Target: DUF493 domain-containing protein, from Flavobacteriaceae.

Target sequence: MNQQQEDFFERLKEELDKSTESWPLDYLYKFIVPNDENKIQQIESAFAGSDAKFTTKQSGKGNFISVSIRVMMPDADSIIDKYKQVSSVEGIISL

Starting binder sequence: KKKKKKKLQYRIRILKFRLQFQQQAKKNSKKIKRLKKKFEKFMEKAEEIIEIFFENGDDEEEEEEFDDVIDAAAAIYFEVVKAEKQ

The predicted pose of the binder on its target:
């Protein structure tokens, strides 16, 4: 993980802590990946054992997939840990 | 106050996407320069949608429009990933 991403995550933590009145928080992750079942499974495995609700949508040509994950997250560090965990997926766009 | 927090969330999504695109688009070829321009046009459009969307109050239609713009930008992103690997 590079320095620009670490700086970004530090700012995200500050905003989450400032704006969240109570935990757990109903959080919505959005990712885009190439249409590759292994990449989708890597994302899903990062949320295994949780109450995560997955929605996927193909592009009009089927070349990539948008993955939306709604899940109750216990704190800002946990939210950031999931972003860091999936950041190793080749070609992932984290939104 | 609820709209302000949701608006910030969408701005963060645009910032994240720009940062990730910048990390991928390293070469100075004519093709990469053209793709950078296209990507930035979509990011500007996404910003316009956010400003209109959260000022006017109808969330569902504008969210779909935002997602369509993001999908178009993702296509550009993956074109850059391909072009950089050559």
């Amino acid at each position: 993980m590079n320095q620009q991403q670490e700086d970004f995550f530090e700012r995200l933590k500050e905003e989450l802590d400032k704006s969240t009145e109570s935990w757990p928080l109903d959080y919505l992750y959005k990712f885009i990946v190439p249409n590759d079942e292994n990449k989708i499974q890597q994302i899903e495995s990062a949320f295994a054992g949780s109450d995560a609700k997955f929605t996927t949508k193909q592009s009009g040509k089927g070349n990539f997939i948008s993955v939306s994950i709604r899940v109750m997250m216990p704190d800002a560090d946990s939210i950031i840990d999931k972003y860091k965990q999936v950041s190793s997926v080749e070609g992932i766009i984290s939104l | 106050k609820k709209k302000k927090k949701k608006k910030l969330q969408y701005r963060i999504r645009i910032l994240k996407f720009r940062l990730q695109f910048q990390q991928q688009a390293k070469k100075n070829s004519k093709k990469i320069k053209r793709l950078k321009k296209k990507f930035e046009k979509f990011m500007e459009k996404a910003e316009e949608i956010i400003e209109i969307f959260f000022e006017n109050g109808d969330d569902e239609e504008e969210e779909e429009e935002f997602d369509d713009v993001i999908d178009a930008a993702a296509a550009i992103y993956f074109e850059v990933v391909k072009a950089e690997k050559q």

The structures, contacts and changes in binding described below are all computed; none has been measured in a laboratory.

## Trial 1: K to L at position 16

The first substitution is K to L at position 16, in helix 1 of the binder. The new design is predicted to bind more tightly than the starting design, and it becomes the parent.

In the starting design, the binder's K16 lies against the target's F8, S94 and L95 and forms a hydrogen bond with the target's Y83. L16 gives up that hydrogen bond but keeps all three neighbors, and now rests against Y83 as well. Nearby, the binder's I12 picks up a contact with the target's L12, and the side chain of R13 forms a hydrogen bond with the backbone of the target's L28. A likely reason for the gain is that a nonpolar side chain suits a site lined largely by F8, Y83 and L95 better than a charged one does.

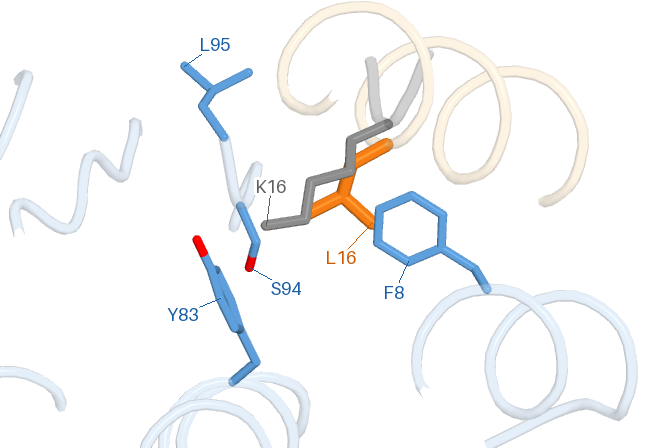
K to L at binder position 16, with the old side chain in gray, the new one in orange and the target's F8, Y83, S94 and L95 in blue. Only one of the repeated predictions is pictured each time, with dashes for its possible hydrogen bonds; only those that persist from model to model count as bonds in the text.

## Trial 2: L to R at position 16 and Q to M at position 22

Two substitutions in helix 1 come together here: L to R at position 16, which brings a positive charge back to the site just changed, and Q to M at position 22. Predicted affinity decreases by a large margin, so the parent stays as it was.

R16 still touches the target's F8, Y83 and S94, and its side chain forms a hydrogen bond with the backbone of S94, but the contact with L95 is gone. Q22 has only a marginal contact with the target's Q4 in the parent, and M22 has no lasting one. Elsewhere, the binder's D71 gains a salt bridge with the target's K57, while R13 loses its contact with K30 and Q23 loses both its hydrogen bond and its packing against Q5. The plainest inference is again that charge is unwelcome among the nonpolar neighbors of position 16, though the pairing leaves the share of Q22M unknown.

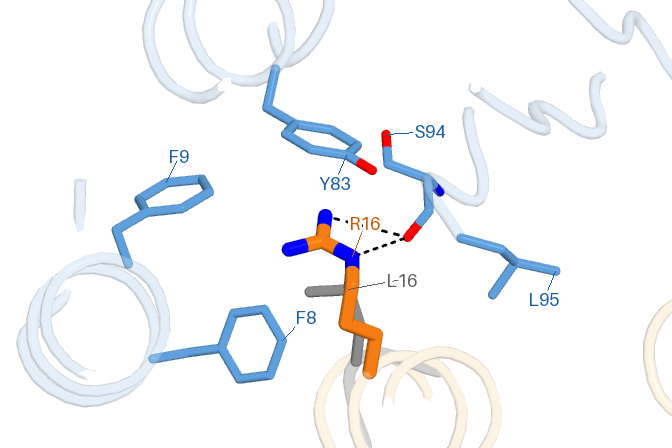
L to R at binder position 16, shown with the target's F8, F9, Y83, S94 and L95.

## Trial 3: R to S at position 13 and L to F at position 19

This trial pairs R to S at position 13 with L to F at position 19, both in helix 1. The pair is superior to the parent by the score, and the design carrying both substitutions becomes the new parent.

In the old parent, R13 reaches the target's K30 and L95 and holds the backbone of L28 through a hydrogen bond. S13 keeps only L95. At position 19, leucine touches the target's Q4 and F8, and phenylalanine adds Q5. Other contacts shift too: the binder's L8 now meets the target's S19, and Q9 meets Y27 and forms a side-chain hydrogen bond with the backbone of L28. On the other side of the ledger, Q23 loses Q5 and F78 loses V33. Removing R13 may help because it and the target's K30 are both positively charged, but the two substitutions are not separated, so neither can be credited alone.

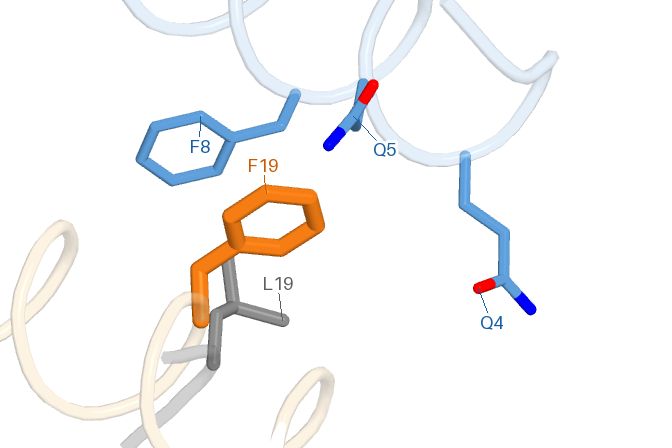
L to F at binder position 19, shown with the target's Q4, Q5 and F8.

## Trial 4: S to F at position 13

Position 13 changes again, this time alone: S to F. The result is far inferior to the parent by the score, and the parent keeps its serine.

The contacts by themselves would suggest the opposite. S13 touches only the target's L95, whereas F13 touches L28, K30 and L95. The one loss recorded elsewhere is the binder's F78 letting go of the target's G91. More contact at the substituted position therefore does not mean tighter predicted binding. One possible reading is that this spot has little tolerance for a large side chain, but the contacts do not show it directly.

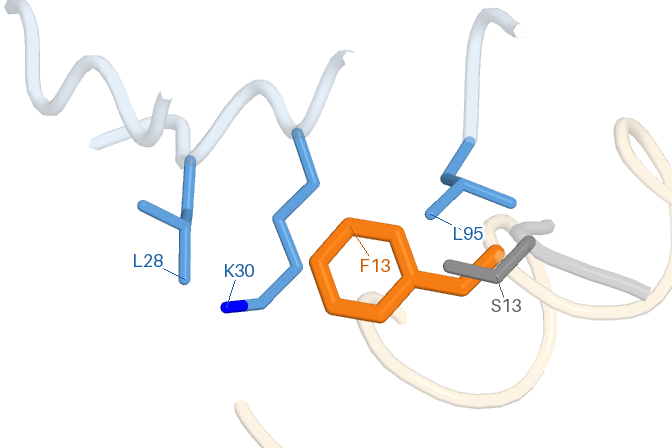
S to F at binder position 13, shown with the target's L28, K30 and L95.

## Trial 5: F to Y at position 17 and F to L at position 78

Two phenylalanines are replaced together: F to Y at position 17 in helix 1, and F to L at position 78 in helix 3. The double substitution is predicted to bind much more weakly, and the parent is kept.

At position 17 the contacts do not change: both phenylalanine and tyrosine lie against the target's I93 and L95. Position 78 is very different. The parent's F78 touches the target's I32, P34, F64, G91 and I93, and L78 keeps only F64. A small gain, the binder's K5 meeting the target's L25, does not make up for this. The loss probably reflects the smaller, non-aromatic side chain at position 78 covering less of the target, although a cost from the added hydroxyl at position 17 cannot be ruled out.

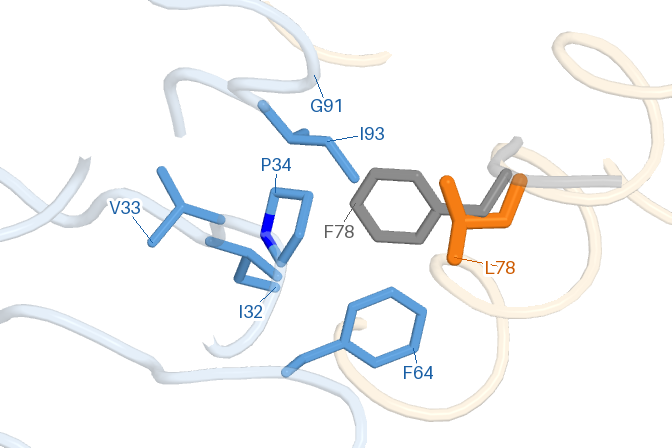
F to L at binder position 78, shown with the target's I32, V33, P34, F64, G91 and I93.

## Trial 6: K to Q at position 5 and F to Y at position 78

Position 78 is tested again, now as F to Y, together with K to Q at position 5 near the start of helix 1. Predicted affinity increases, and this design becomes the parent.

Y78 remains against the target's P34, F64, G91 and I93. It no longer packs against I32, but its side chain now forms hydrogen bonds with the backbone of both I32 and G91. At position 5, the parent's lysine has no lasting contact with the target, while glutamine settles against L25. A reasonable inference is that tyrosine keeps the aromatic ring this site uses and adds a polar group that the nearby backbone can satisfy. K5Q may contribute as well, since the two were tested only together.

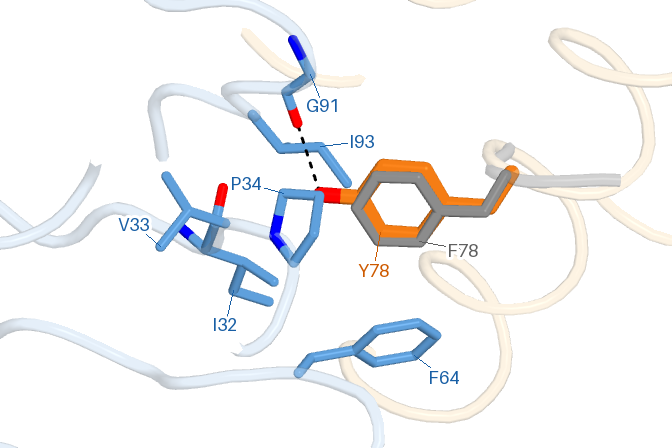
F to Y at binder position 78, shown with the target's I32, V33, P34, F64, G91 and I93.

## Trial 7: D to E at position 71

A single substitution in helix 3, D to E at position 71, lengthens an acidic side chain without changing its charge. Predicted affinity is essentially unchanged, and the parent stays.

D71 forms a hydrogen bond with the target's S59. E71 instead rests against S59 and F64, and its side chain forms a hydrogen bond with the backbone of G60. One polar contact gives way to another close by, which may be why the two acids come out level.

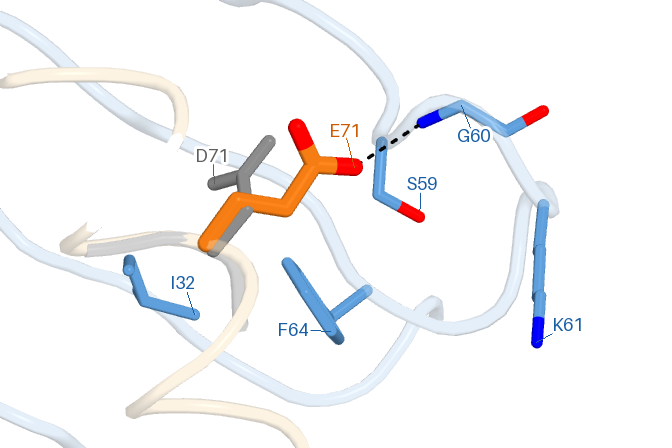
D to E at binder position 71, shown with the target's I32, S59, G60, K61 and F64.

## Trial 8: I to Y at position 70 and A to M at position 74

Two helix 3 residues become larger together: I to Y at position 70 and A to M at position 74. The design is predicted to bind more weakly than the parent, which is retained.

Y70 meets the target's L95, just as I70 does. M74 keeps I32 and adds I93 and L95, but loses the F64 contact that A74 has. Around them, the binder's S13 and L16 both lose L95, and D67 loses its salt bridge with the target's K30; the side chain of Q5 gains a hydrogen bond with the backbone of D26. The larger side chains may be crowding neighbors that already use L95, but which of the two matters more is unresolved.

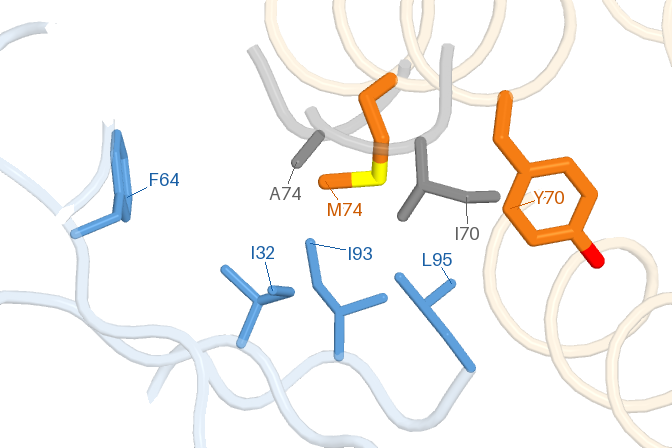
I to Y at binder position 70 and A to M at position 74, shown with the target's I32, F64, I93 and L95.

## Trial 9: S to T at position 29 and D to K at position 58

Both substitutions fall in loops of the binder: S to T at position 29 and D to K at position 58. The score does not distinguish the new design from the parent, so the parent remains.

None of the four side chains, old or new, has a lasting contact with the target. Even the reversal of charge at position 58 leaves the prediction where it was, as might be expected for a residue away from the interface.

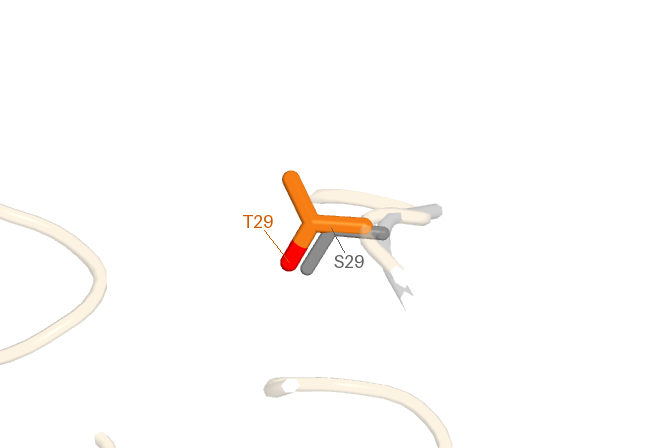
S to T at binder position 29, where no target residue is close enough to be drawn.

## Trial 10: Q to M at position 23

Near the end of helix 1, Q to M at position 23 replaces a polar side chain with a nonpolar one of similar length. Predicted binding is about equal to the parent's, and Q23 stays.

Q23 forms a hydrogen bond with the target's Q4, while M23 lies against the same residue without one. The neighbor is kept and only the type of contact changes, so this hydrogen bond seems to carry little weight.

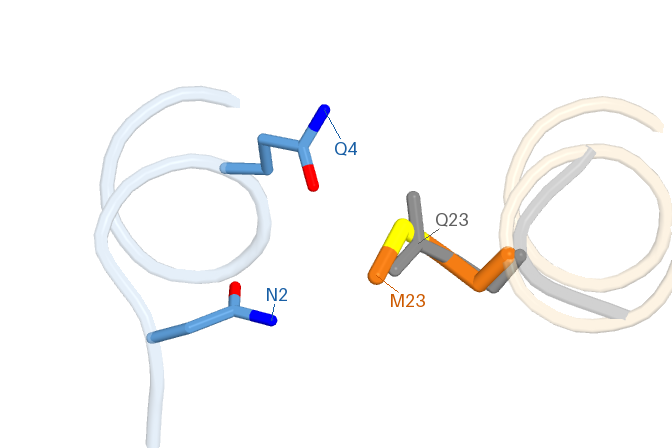
Q to M at binder position 23, shown with the target's N2 and Q4.

## Trial 11: L to A at position 15

L to A at position 15 trims a helix 1 side chain. No clear change in predicted affinity follows, and the parent keeps L15.

Both leucine and alanine touch the target's F8. With alanine in place, the binder's L8 loses S19 and I12 loses L16, while Q23 gains a hydrogen bond with the target's N2. The extra bulk of leucine appears to add little here, perhaps because the smaller side chain still reaches F8.

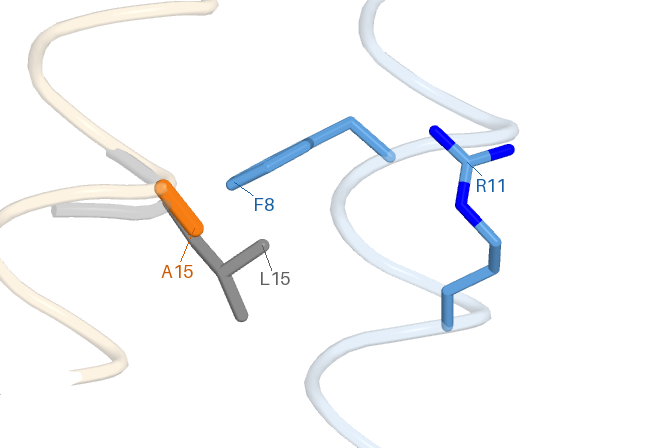
L to A at binder position 15, shown with the target's F8 and R11.

## Trial 12: D to E at position 59

This loop substitution, D to E at position 59, keeps the negative charge and adds length. The design scores level with the parent, which is not replaced.

Neither side chain has a lasting contact with the target, and no contact changes elsewhere. An unchanged prediction is what such a conservative swap away from the interface would lead one to expect.

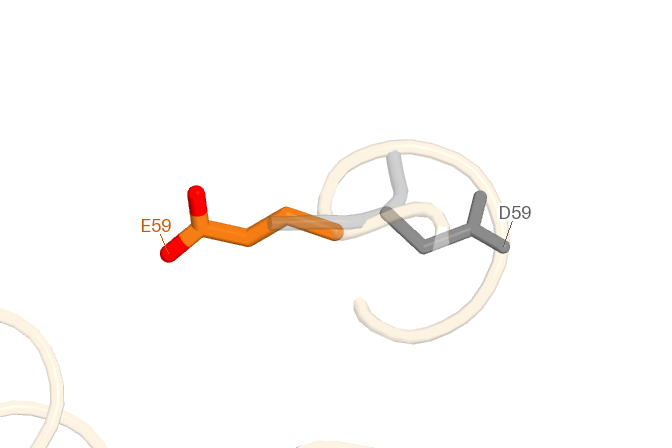
D to E at binder position 59, where no target residue is close enough to be drawn.

## Trial 13: Q to M at position 23 and D to E at position 71

Two substitutions already seen singly are now combined: Q to M at position 23 in helix 1 and D to E at position 71 in helix 3. Together they leave predicted affinity about where it was, and the parent carries on.

The contacts repeat the earlier pattern. M23 rests against the target's Q4 in place of a hydrogen bond, and E71 trades its link to S59 for packing against S59 and F64 and a side-chain hydrogen bond with the backbone of G60. Two swaps that are neutral alone are also neutral together, with no sign that one strengthens the other.

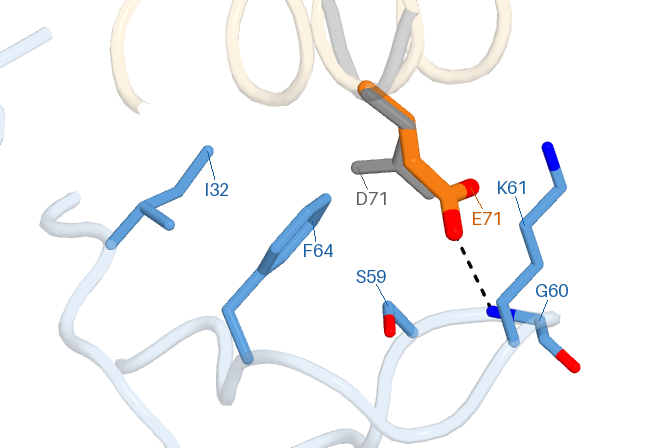
D to E at binder position 71 in the combination with Q to M at position 23, shown with the target's I32, S59, G60, K61 and F64.

## Trial 14: D to E at position 71 and K to A at position 82

D to E at position 71 returns, this time with K to A at position 82, also in helix 3. The pair is neither superior nor inferior to the parent by any clear margin, so the parent holds.

E71 makes the same contacts with S59, F64 and the backbone of G60 as before. Position 82 has no lasting contact with the target as lysine or as alanine. The binder's Y78 gains packing against the target's I32, yet this brings no visible benefit. Losing a positive charge at position 82 seems to matter little, in keeping with its lack of contact.

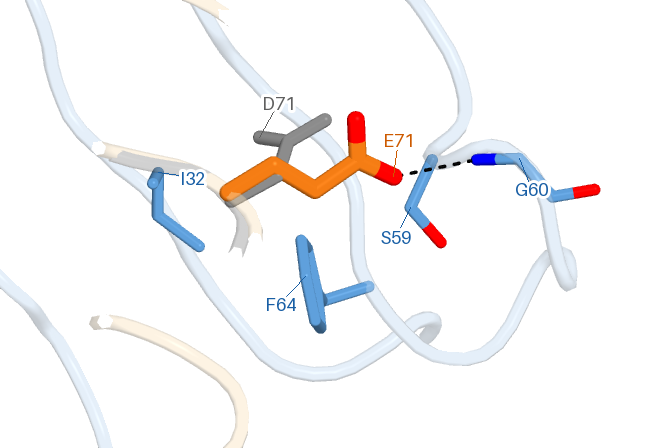
D to E at binder position 71 in the combination with K to A at position 82, shown with the target's I32, S59, G60 and F64.

## Trial 15: E to D at position 51 and K to N at position 85

E to D at position 51, in helix 2, is paired with K to N at position 85, near the end of helix 3. The prediction is again much the same as for the parent, which stays in place.

Position 51 does not touch the target in either form. Position 85 does: K85 forms a salt bridge with the target's E90, and N85 has no lasting contact at all. Losing a salt bridge with so little effect suggests that this one contributes only modestly to the predicted binding, though a small offsetting effect from E51D cannot be excluded.

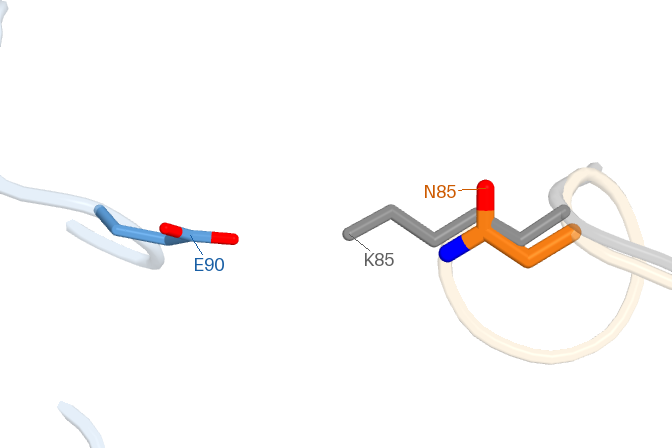
K to N at binder position 85, shown with the target's E90.

## Trial 16: L to A at position 15 and D to E at position 71

Another pair joins two substitutions tested earlier: L to A at position 15 and D to E at position 71. Predicted affinity holds steady, and the parent is unchanged.

A15 still touches the target's F8. E71 lies against S59 and forms its side-chain hydrogen bond with the backbone of G60, this time without the F64 contact. The binder's I12 also loses the target's L16. As in the single trials, both positions appear to tolerate the change in size.

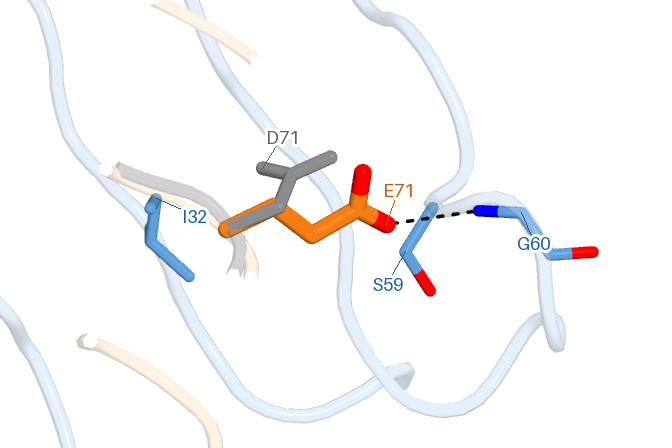
D to E at binder position 71 in the combination with L to A at position 15, shown with the target's I32, S59 and G60.

## Trial 17: E to K at position 55 and A to E at position 72

Two changes of charge are made together: E to K at position 55 in helix 2 and A to E at position 72 in helix 3. The design is predicted to bind about as tightly as the parent, and the parent is kept.

None of these side chains has a lasting contact with the target before or after. Position 72 is instructive because it sits right beside D71, which does reach the target. Being next to a contact residue in sequence does not put a side chain in the interface, and charge at these two positions seems to matter little.

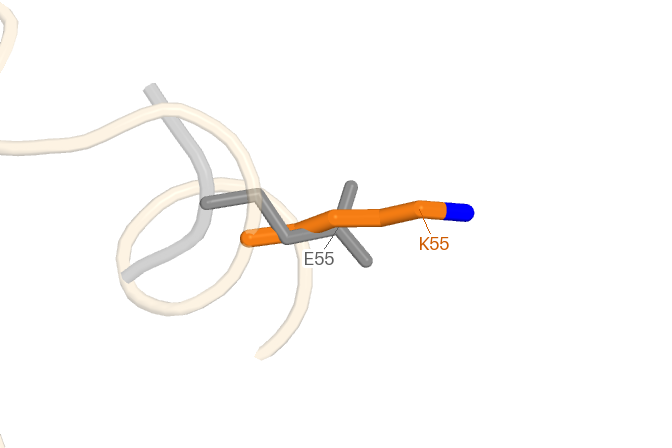
E to K at binder position 55, where no target residue is close enough to be drawn.

## Trial 18: I to A at position 12 and Y to K at position 77

I to A at position 12 in helix 1 shrinks a nonpolar side chain, and Y to K at position 77 in helix 3 swaps an aromatic ring for a charge. Predicted affinity drops sharply, and the parent remains.

In the parent, I12 lies against the target's L12 and L16, and Y77 lies against I93. In the new design, neither residue is placed reliably enough in the model for its contacts to be read. The likely cause is the loss of nonpolar surface facing nonpolar target residues, but the two substitutions cannot be told apart.

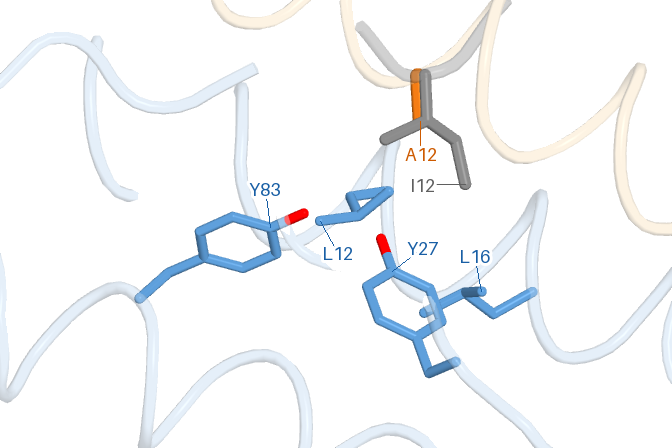
I to A at binder position 12, shown with the target's L12, L16, Y27 and Y83.

## Trial 19: F to L at position 17 and Q to L at position 20

The last pair puts leucine at two helix 1 positions: F to L at position 17 and Q to L at position 20. The outcome is inferior to the parent by the score, and the parent is retained.

F17 touches the target's I93 and L95, and L17 keeps only L95. Q20 touches I93 and S94 and its side chain forms a hydrogen bond with the backbone of S94; L20 keeps only I93. In helix 3, D71 loses its hydrogen bond with S59, and A74 and A75 both lose F64. A plausible reason is that leucine offers neither the aromatic ring of F17 nor the hydrogen bonding of Q20, with the split between the two unknown.

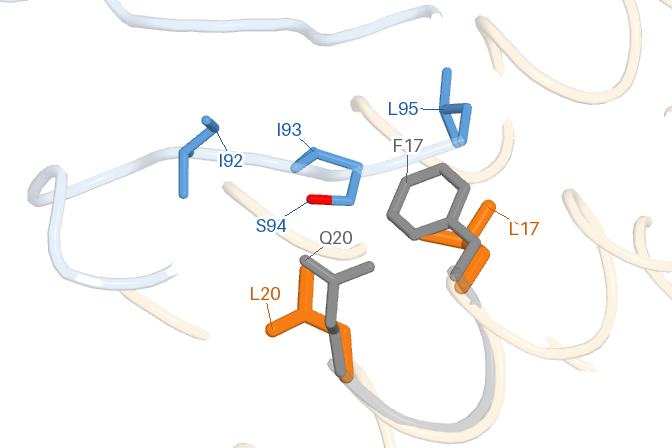
F to L at binder position 17 and Q to L at position 20, shown with the target's I92, I93, S94 and L95.

The overall best is therefore the design from trial 6, predicted to bind far more tightly than the starting design. It carries K5Q, R13S, K16L, L19F and F78Y.

Final binder sequence: KKKKQKKLQYRISILLFRFQFQQQAKKNSKKIKRLKKKFEKFMEKAEEIIEIFFENGDDEEEEEEFDDVIDAAAAIYYEVVKAEKQ

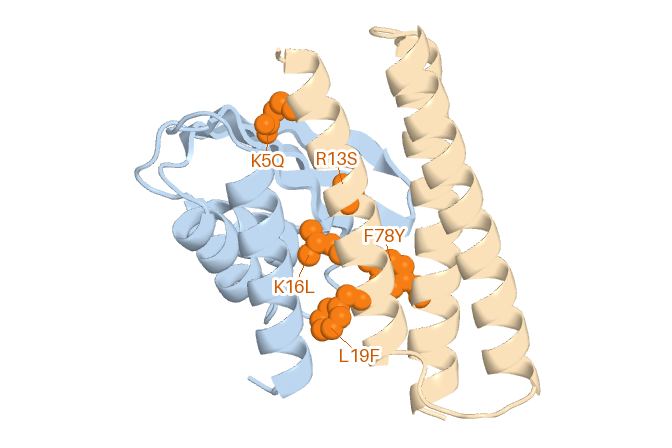
The whole final complex, with the target in pale blue, the binder in pale orange and the side chains that differ from the starting design as orange spheres.

## What this target wants from a binder

The predictions favor a mostly nonpolar face built from helices 1 and 3 of the binder, with a few polar groups placed where the target's backbone can meet them.

Position 16 gives the clearest lesson. Leucine suits the site formed by the target's F8, Y83, S94 and L95; lysine is predicted to be weaker, and arginine much weaker, though arginine came with Q22M. Position 13 favors a small side chain: phenylalanine alone is strongly disfavored despite its added contacts. Serine's advantage over arginine there was seen only alongside L19F, so F19 is a promising choice rather than a proven one.

At position 78 the predictions favor an aromatic side chain over the target's P34, F64, G91 and I93, with tyrosine adding hydrogen bonds to the backbone of I32 and G91. Leucine there looks poor. Both comparisons included a second substitution, so some doubt remains. The same caution applies to keeping F17, Q20, I12 and Y77, whose replacements did worse only in pairs, and to keeping I70 and A74 at their present size.

Other positions leave more freedom. Position 71 accepts aspartate or glutamate, position 23 glutamine or methionine, and position 15 leucine or alanine. The salt bridge from K85 to the target's E90 seems dispensable, and positions 29, 51, 55, 58, 59, 72 and 82, which lack lasting contact with the target, show little effect on predicted binding.

What the predictions advise against is charge at position 16, bulk at position 13, and giving up the aromatic side chain at position 78. They also warn against judging a substitution by its number of contacts: F13 gained contacts and fared far worse, while N85 lost its only one and fared about the same.